# Mutating an antibody Fv against a Streptomyces tetratricopeptide repeat protein

The target was a tetratricopeptide repeat protein from Streptomyces, or possibly one domain of it: MAWIASERGDHYRLTGRHEEASAALRDCLSREPEDANSWAILGELHRLRGEYEEALRHLDHALSPSPDYGYAYAERARVYVALGRTEEARADLERSPTRDGS

The starting Fv, numbered sequentially along each chain, was: VH: DVKLVESGGGLVKLGGSLKLSCAASGFTFSKYWMSWVRQTPEKRLELVATISGYEGNKYHPDTMKGRFTISRDNAKNTLYLQMSSLKSEDTALYYCARARDPFTGALEYWGQGTTLTVSS VL: DVVMTQTPLSLPVSLGDPASISCRSSQSLDKSFGDTGLHWYLQKPGQSPKLLIYKASNRASGVPDKFSGSGSGTDFTLKISRVEAEDQGVYFCSQDKSLLPTFGGGTKLEIK

Co-folded model of the target and the binder:
Amino acid sequence: MAWIASERGDHYRLTGRHEEASAALRDCLSREPEDANSWAILGELHRLRGEYEEALRHLDHALSPSPDYGYAYAERARVYVALGRTEEARADLERSPTRDGS
Amino acid sequence: DVKLVESGGGLVKLGGSLKLSCAASGFTFSKYWMSWVRQTPEKRLELVATISGYEGNKYHPDTMKGRFTISRDNAKNTLYLQMSSLKSEDTALYYCARARDPFTGALEYWGQGTTLTVSS
Amino acid sequence: DVVMTQTPLSLPVSLGDPASISCRSSQSLDKSFGDTGLHWYLQKPGQSPKLLIYKASNRASGVPDKFSGSGSGTDFTLKISRVEAEDQGVYFCSQDKSLLPTFGGGTKLEIK
Repeated sequence: MAWIASERGDHYRLTGRHEEASAALRDCLSREPEDANSWAILGELHRLRGEYEEALRHLDHALSPSPDYGYAYAERARVYVALGRTEEARADLERSPTRDGS
Repeated sequence: DVKLVESGGGLVKLGGSLKLSCAASGFTFSKYWMSWVRQTPEKRLELVATISGYEGNKYHPDTMKGRFTISRDNAKNTLYLQMSSLKSEDTALYYCARARDPFTGALEYWGQGTTLTVSS
Repeated sequence: DVVMTQTPLSLPVSLGDPASISCRSSQSLDKSFGDTGLHWYLQKPGQSPKLLIYKASNRASGVPDKFSGSGSGTDFTLKISRVEAEDQGVYFCSQDKSLLPTFGGGTKLEIK
């Protein structure tokens, strides 16, 4: 079941097992390519590894079918900050929740 | 049957404007990243612009800055390239291309291209 | 800003012989999680480019197993185990490490 693979991927992410997280999330996306959560988590994994353009590719895909997805906007804003694209970051933060533990 | 058909090319004078279209069929158009790639008379391939699926976030190389704008109409399954301030170096065969999948920028399907000739 | 350099620019090959084409990038094309941002295209005479190899070593749909890609980092190779007339054309490498892909200058393969 695709949601089980997504849940496993998120668990691997939270425990720092990034390679296993990516494998599980890609398994989910092979069956449910519209799953915004899995796209956003893959985007976060790329951001954490400094791969900002790859992170944008994933986060743009997460936000296309789910334009209200605050987590993805928060992550994309972090990517835009890292790239020095302050106006884009500001716009994304307006679309995300203000509850930020980072 | 994925099909991409470019149109709108022709002969245009220096400084002129032209809009290219690409009609897409055989797939869910709104889902895919789409690109314009040109082939110069010297046969070099150059990305002109790329646009993400759904929302349509647009990306252009600095060399195309301000002169070329990619856009899409998901209801009409059509990709566009608006070109202005045309220069002689813009003479090329312009291809519409679709990404293979969301994980890579590999361009799996290409149209036949439409020719733009910029004359003085 | 990723510059792609192909060698050789012209590759005459006898029918049935192997061929090898090199592509180098100005920066590493490695991505996390096994994604390599290097792709190969073939443009046959009078045709549009067609995807041949993606992610350095994966054959696109319908591509025969005589085509193989290898490499990582900045150095990549496309090999053709046995060249036939229908393999003639220009081979391009391309990077997608950035959102704005760039292409190599091409390698023209001809039967001599």

All structures and outcomes were computed, and none was measured by experiment.

## Step 1: VL K55Y

Carrying VL K55Y, the modelled complex appeared less stable than that of the starting design, which remained the parent sequence. This CDR-L2 lysine had no steady contact with the target, and the variant could not be placed reliably, so the contacts did not explain the loss.

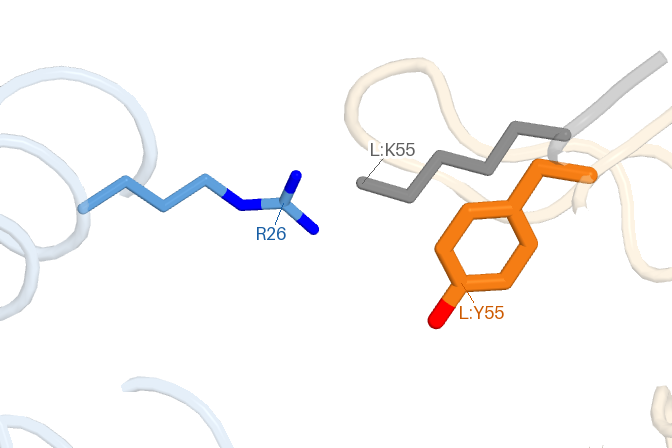
VL K55Y near target R26, with the old side chain gray, the new one orange and the target blue. Here and below, any dashes link polar atoms that lie close in one sampled model; some don't hold up in repeat predictions, and the text doesn't count them.

## Step 2: VL D96G + VL L99F

The VL D96G + VL L99F variant was expected to bind more weakly than the parent sequence. In CDR-L3, D96 had made a backbone hydrogen bond with target R57, while L99 had made one with target E53 and lain against E53, L56 and R57. The new pose was uncertain; a looser loop or the bulkier ring may have been responsible.

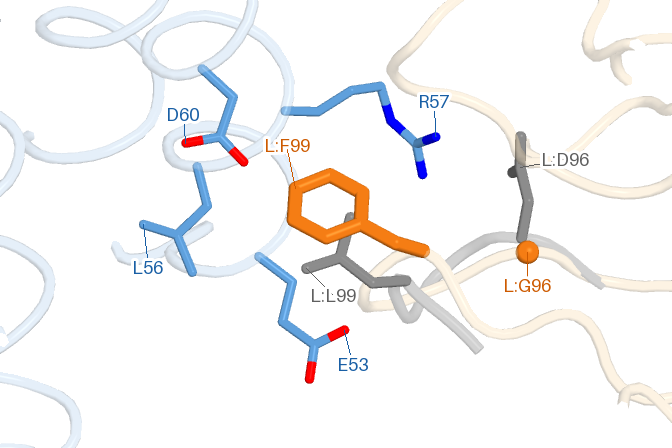
VL D96G + VL L99F overlaid on the earlier pose, beside target E53, L56, R57 and D60.

## Step 3: VL F33S + VL D35N + VL S98T

The prediction was that VL F33S + VL D35N + VL S98T weakened binding. In CDR-L1, F33 had nestled among target H18, E19, S22, L45, H46 and R49, and D35 had formed a salt bridge with target R26. S98 in CDR-L3 had only grazed the target. No dependable pose emerged, but removing both the ring and the charge plausibly cost CDR-L1 its hold.

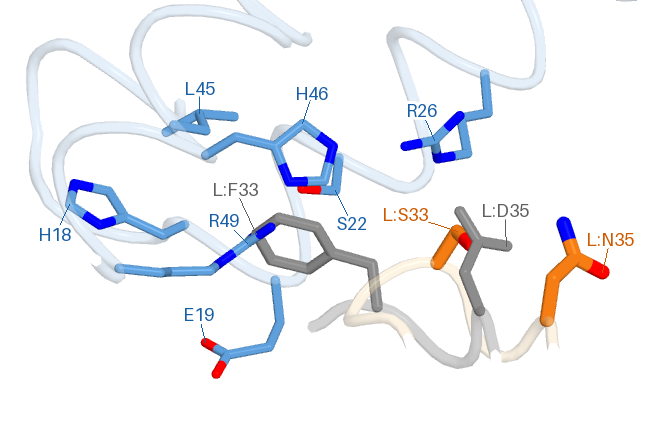
VL F33S + VL D35N among target H18, S22, R26, L45, H46 and R49.

## Step 4: VH F103K

For VH F103K, the computed change in binding was a decrease. This CDR-H3 phenylalanine had rested on target R26, L29 and W39. The lysine's placement was unclear, but a positive charge probably suited neither the hydrophobic surface nor the nearby arginine.

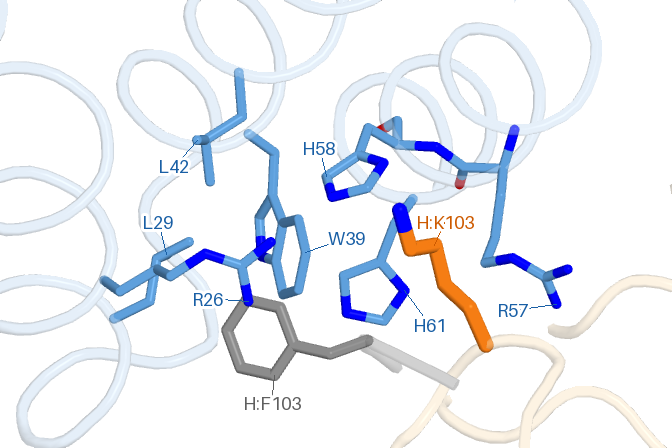
VH F103K overlaid on the earlier pose, near target R26, L29, W39 and R57.

## Step 5: VH E55R + VL D35E

With VH E55R + VL D35E, the predicted complex looked less stable than the parent's. VH E55 in CDR-H2 had lain loosely near target Y73 and R76, and VL D35 had paired with target R26. Repulsion from R76 or an overlong partner for R26 could have hurt, though there was no trustworthy pose to check either idea.

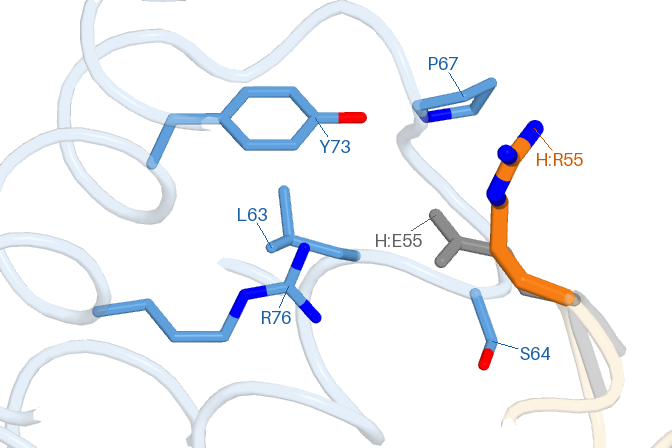
VH E55R overlaid on the earlier pose, near target L63, S64, Y73 and R76.

## Step 6: VH K31R

The VH K31R variant was expected to bind about as tightly as the parent sequence, which was kept. The CDR-H1 lysine had leaned on target P33. Arginine instead lay against target E34, formed a salt bridge with it and made a backbone hydrogen bond with target H61. The cost of desolvating these groups may have cancelled their benefit.

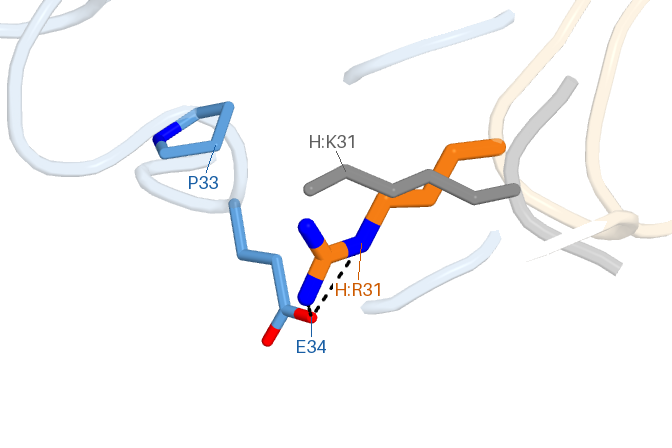
VH K31R beside target P33 and E34.

## Step 7: VL L99H

VL L99H was predicted to weaken binding. Leucine had fitted against the target helix at E53, L56 and R57. Histidine could not be positioned with confidence, but its polar ring was probably a poorer match for L56 and the aliphatic stems of the charged neighbours.

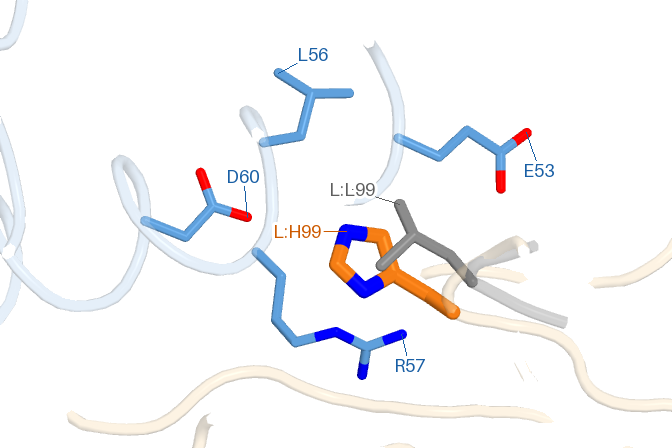
VL L99H overlaid on the earlier pose, against target E53, L56, R57 and D60.

## Step 8: VH F103Y + VL K31D

Computed binding decreased with VH F103Y + VL K31D, and the pose was left in doubt. VL K31 had formed a salt bridge with target E54, which aspartate would likely repel. Tyrosine added a hydroxyl to a ring that had contacted hydrophobic target L29 and W39. Either mutation could have caused the loss.

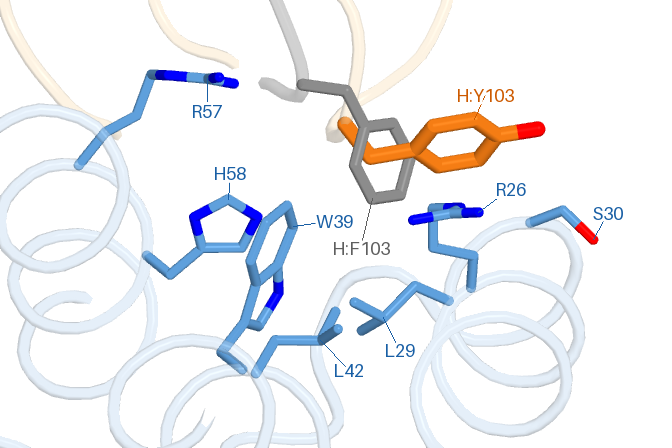
VH F103Y among target R26, L29, S30, W39 and L42.

## Step 9: VH S30N + VL S98T

Carrying VH S30N + VL S98T, the modelled complex appeared more stable, and this variant became the parent sequence. VH N30 brushed target S64, where serine had made no steady contact, and VL T98 grazed target E53 and R57 as serine had. Elsewhere, VH W33 gained packing and VH S52 a hydrogen bond with target D60, while VH N57 bonded to target Y80. The benefit may therefore have been indirect.

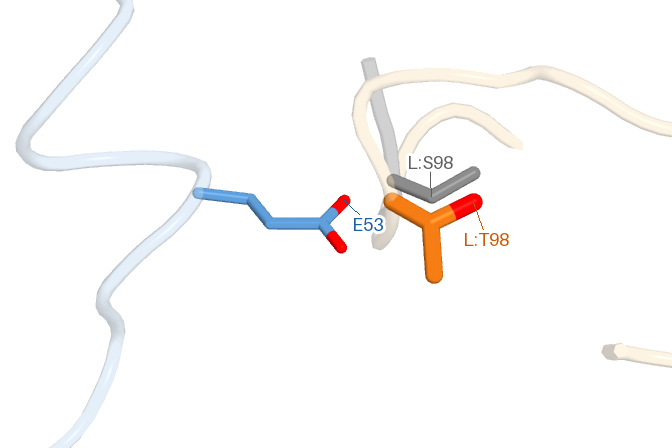
VL S98T beside target E53.

## Step 10: VL F33M + VL L99M

The VL F33M + VL L99M variant was expected to bind far more weakly than the new parent sequence. It replaced both the ring lodged near target L45 and H46 and the leucine against target L56. No reliable pose resulted, but the loss suggested that hydrophobicity without the matching shape was insufficient at one or both sites.

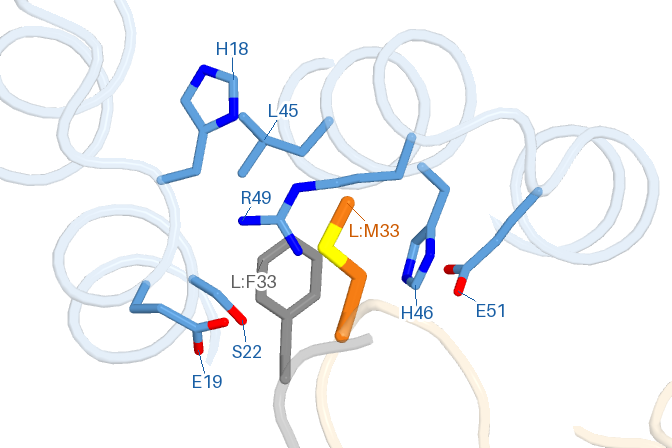
VL F33M overlaid on the earlier pose, among target H18, S22, L45, H46 and R49.

## Step 11: VH P102V + VH F103G + VL F33I

The prediction was that VH P102V + VH F103G + VL F33I greatly weakened binding. VH P102 had contacted target W39 and H61, VH F103 had covered target R26, L29 and W39, and VL F33 had filled the patch around target H46. The new arrangement was unresolved; losing both rings and a rigid proline probably removed too much packing and support.

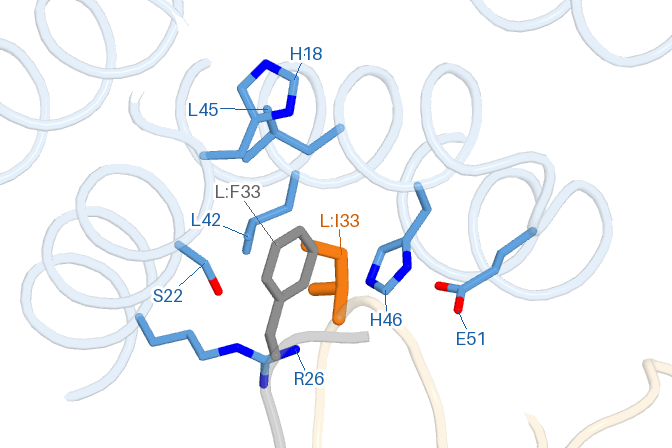
VL F33I overlaid on the earlier pose, near target H18, S22, L45 and H46.

## Step 12: VH W33Q + VH G53S + VH F103I

For VH W33Q + VH G53S + VH F103I, computed binding increased, and all three were carried forward. VH Q33 gave up tryptophan's packing on target R57 and D60. VH S53 hydrogen-bonded to target H61 and S64, where the parent's glycine had no steady contact. VH I103 kept target W39 but exchanged R26 and L29 for R57 and H58.

Elsewhere, VH N57 gained packing on target D60, and VL F33 a backbone hydrogen bond with target R26. Together, the gains apparently outweighed the lost bonds from VH S52 to target D60 and from VH E55 to target Y73 and R76, though no mutation could be credited alone.

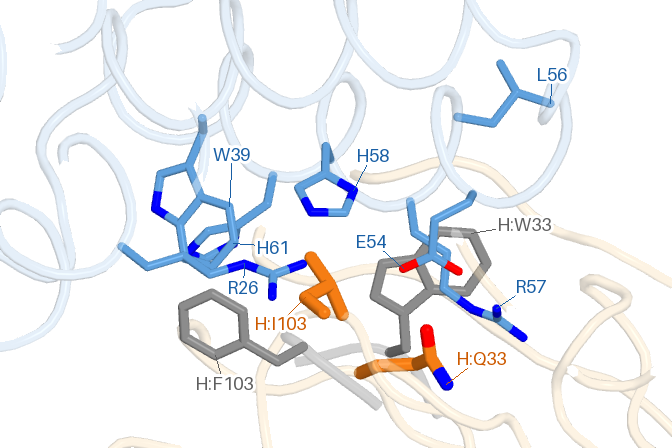
VH W33Q + VH F103I with target R26, W39, R57, H58 and H61.

## Step 13: VH Y54G

With VH Y54G, the predicted complex looked more stable, and the mutation joined the parent sequence. Tyrosine had hydrogen-bonded to target E34 and covered S64 and P65. Glycine instead made a backbone hydrogen bond with target S64, while VH S53 lost its own. Glycine's conformational freedom may have let CDR-H2 settle more comfortably against the end of that helix.

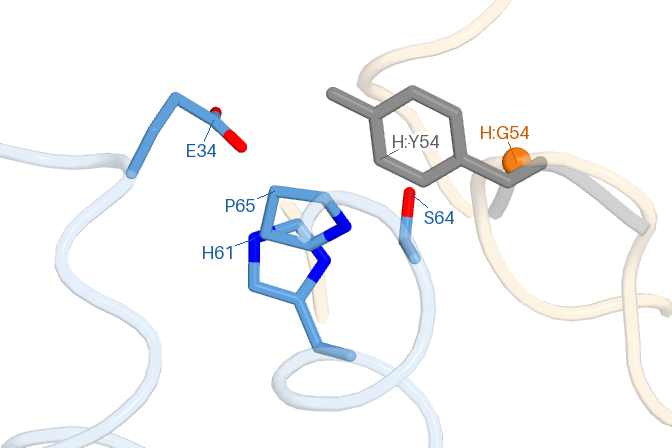
VH Y54G near target E34, H61, S64 and P65.

## Step 14: VH K31D + VL D96Q

The VH K31D + VL D96Q variant was expected to bind more weakly than the parent sequence. VH residue 31 left target E34 for H61, S64 and P65, and VL residue 96 lost its backbone hydrogen bond with target R57. New bonds appeared elsewhere, but they seemingly did not repay the loss of the VH G54 bond to target S64, or of VH N57 packing and VH Y59 bonding at target D60.

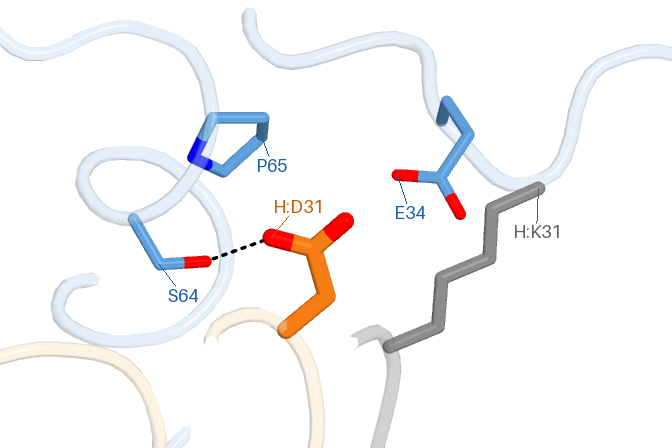
VH K31D near target E34, S64 and P65.

## Step 15: VH Q33W + VH I103F + VL T98S

VH Q33W + VH I103F + VL T98S, all reversions, were predicted to weaken binding sharply. VH F103 returned to target R26 and L29, keeping W39 but abandoning R57, H58 and H61, and VH W33 only skimmed target H61. VL S98 lacked the packing on target E53 and backbone bond with R57 that threonine had by then acquired. Together, these losses suggested that contact along this helix mattered.

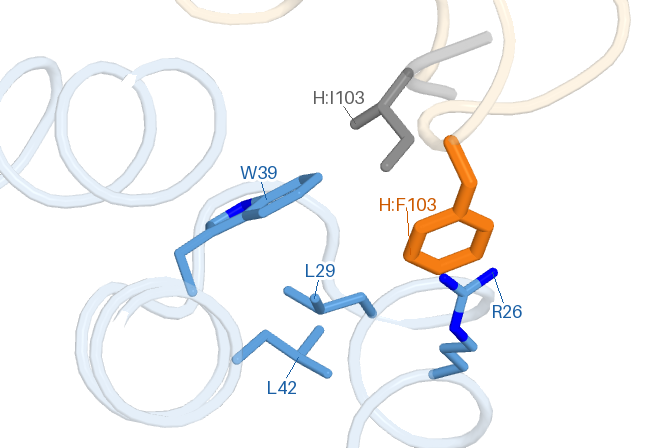
VH I103F, with the old binder overlaid on the new pose, near target R26, L29, W39 and L42.

## Step 16: VH G54S

The computed effect of VH G54S was a decrease in binding. Serine touched target S64 but lacked glycine's backbone hydrogen bond, and VL L99 shifted from target L56 to R57. As both serine and tyrosine fared worse than glycine, this position probably favored a backbone shape that side chains hindered.

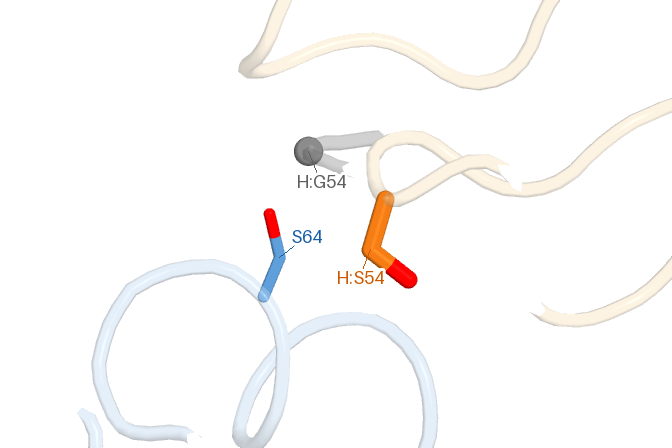
VH G54S beside target S64.

## Step 17: VH A99G + VH T104S

Carrying VH A99G + VH T104S, the modelled complex appeared more stable than the parent's, and both mutations were kept. Neither CDR-H3 position had steady target contact before or after, so contacts did not explain the gain. Smaller residues may have eased the loop into place.

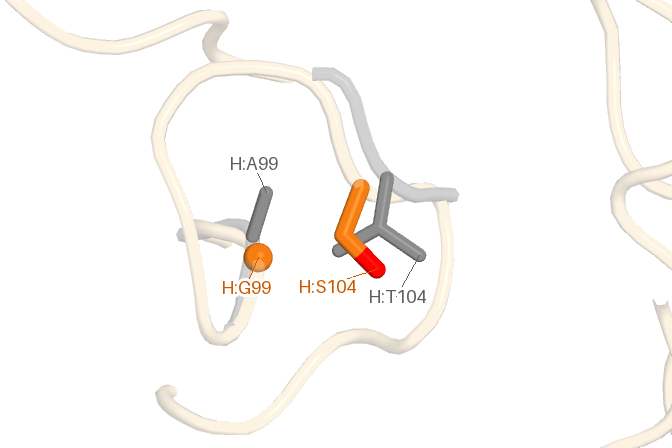
VH A99G + VH T104S, with no target residue close enough to be drawn.

## The resulting design

The best design carried VH S30N + W33Q + G53S + Y54G + A99G + F103I + T104S with VL S98T. It had a confidently modelled interface and was predicted to bind far better than the start.

Its sequence was: VH: DVKLVESGGGLVKLGGSLKLSCAASGFTFNKYQMSWVRQTPEKRLELVATISSGEGNKYHPDTMKGRFTISRDNAKNTLYLQMSSLKSEDTALYYCARGRDPISGALEYWGQGTTLTVSS VL: DVVMTQTPLSLPVSLGDPASISCRSSQSLDKSFGDTGLHWYLQKPGQSPKLLIYKASNRASGVPDKFSGSGSGTDFTLKISRVEAEDQGVYFCSQDKTLLPTFGGGTKLEIK

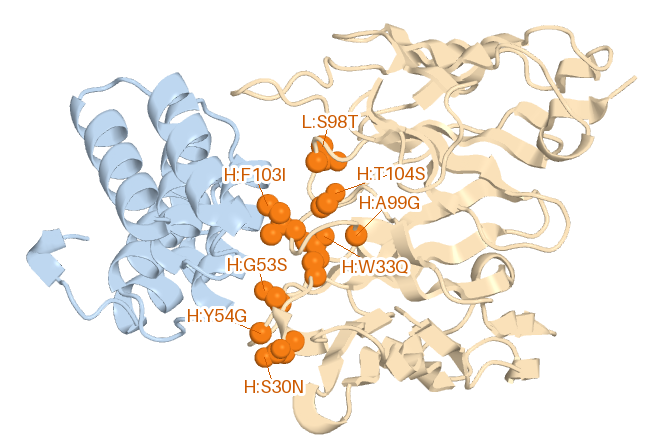
The final complex, with the target pale blue, the binder pale orange and the mutated side chains as orange spheres.

## What this target wanted

The predictions favored close contact along the target helix from E53 to S64. In CDR-H2, this meant a small hydroxyl at VH S53 for target H61 and S64, glycine at VH 54, and hydrogen-bonding VH N57 and Y59 at target D60. In CDR-H3, VH P102 met target H61, and the branched, hydrophobic VH I103 joined target W39 to that helix, although isoleucine, like VH S53, was only tested in combination.

On VL, the favored design kept aromatic F33 near target L45 and H46, aliphatic L99 at target L56, positive K31 opposite target E54 and negative D35 opposite target R26. VL S32 hydrogen-bonded to target R49 and E51, and VL D96 and T98 made backbone bonds with target R57.

The predictions disfavored lysine at VH 103, serine or tyrosine at VH 54, histidine at VL 99 and tyrosine at VL 55. Every variant altering VL K31, F33, D35 or D96 also fared worse, always alongside other mutations, so those residues appeared safest left alone.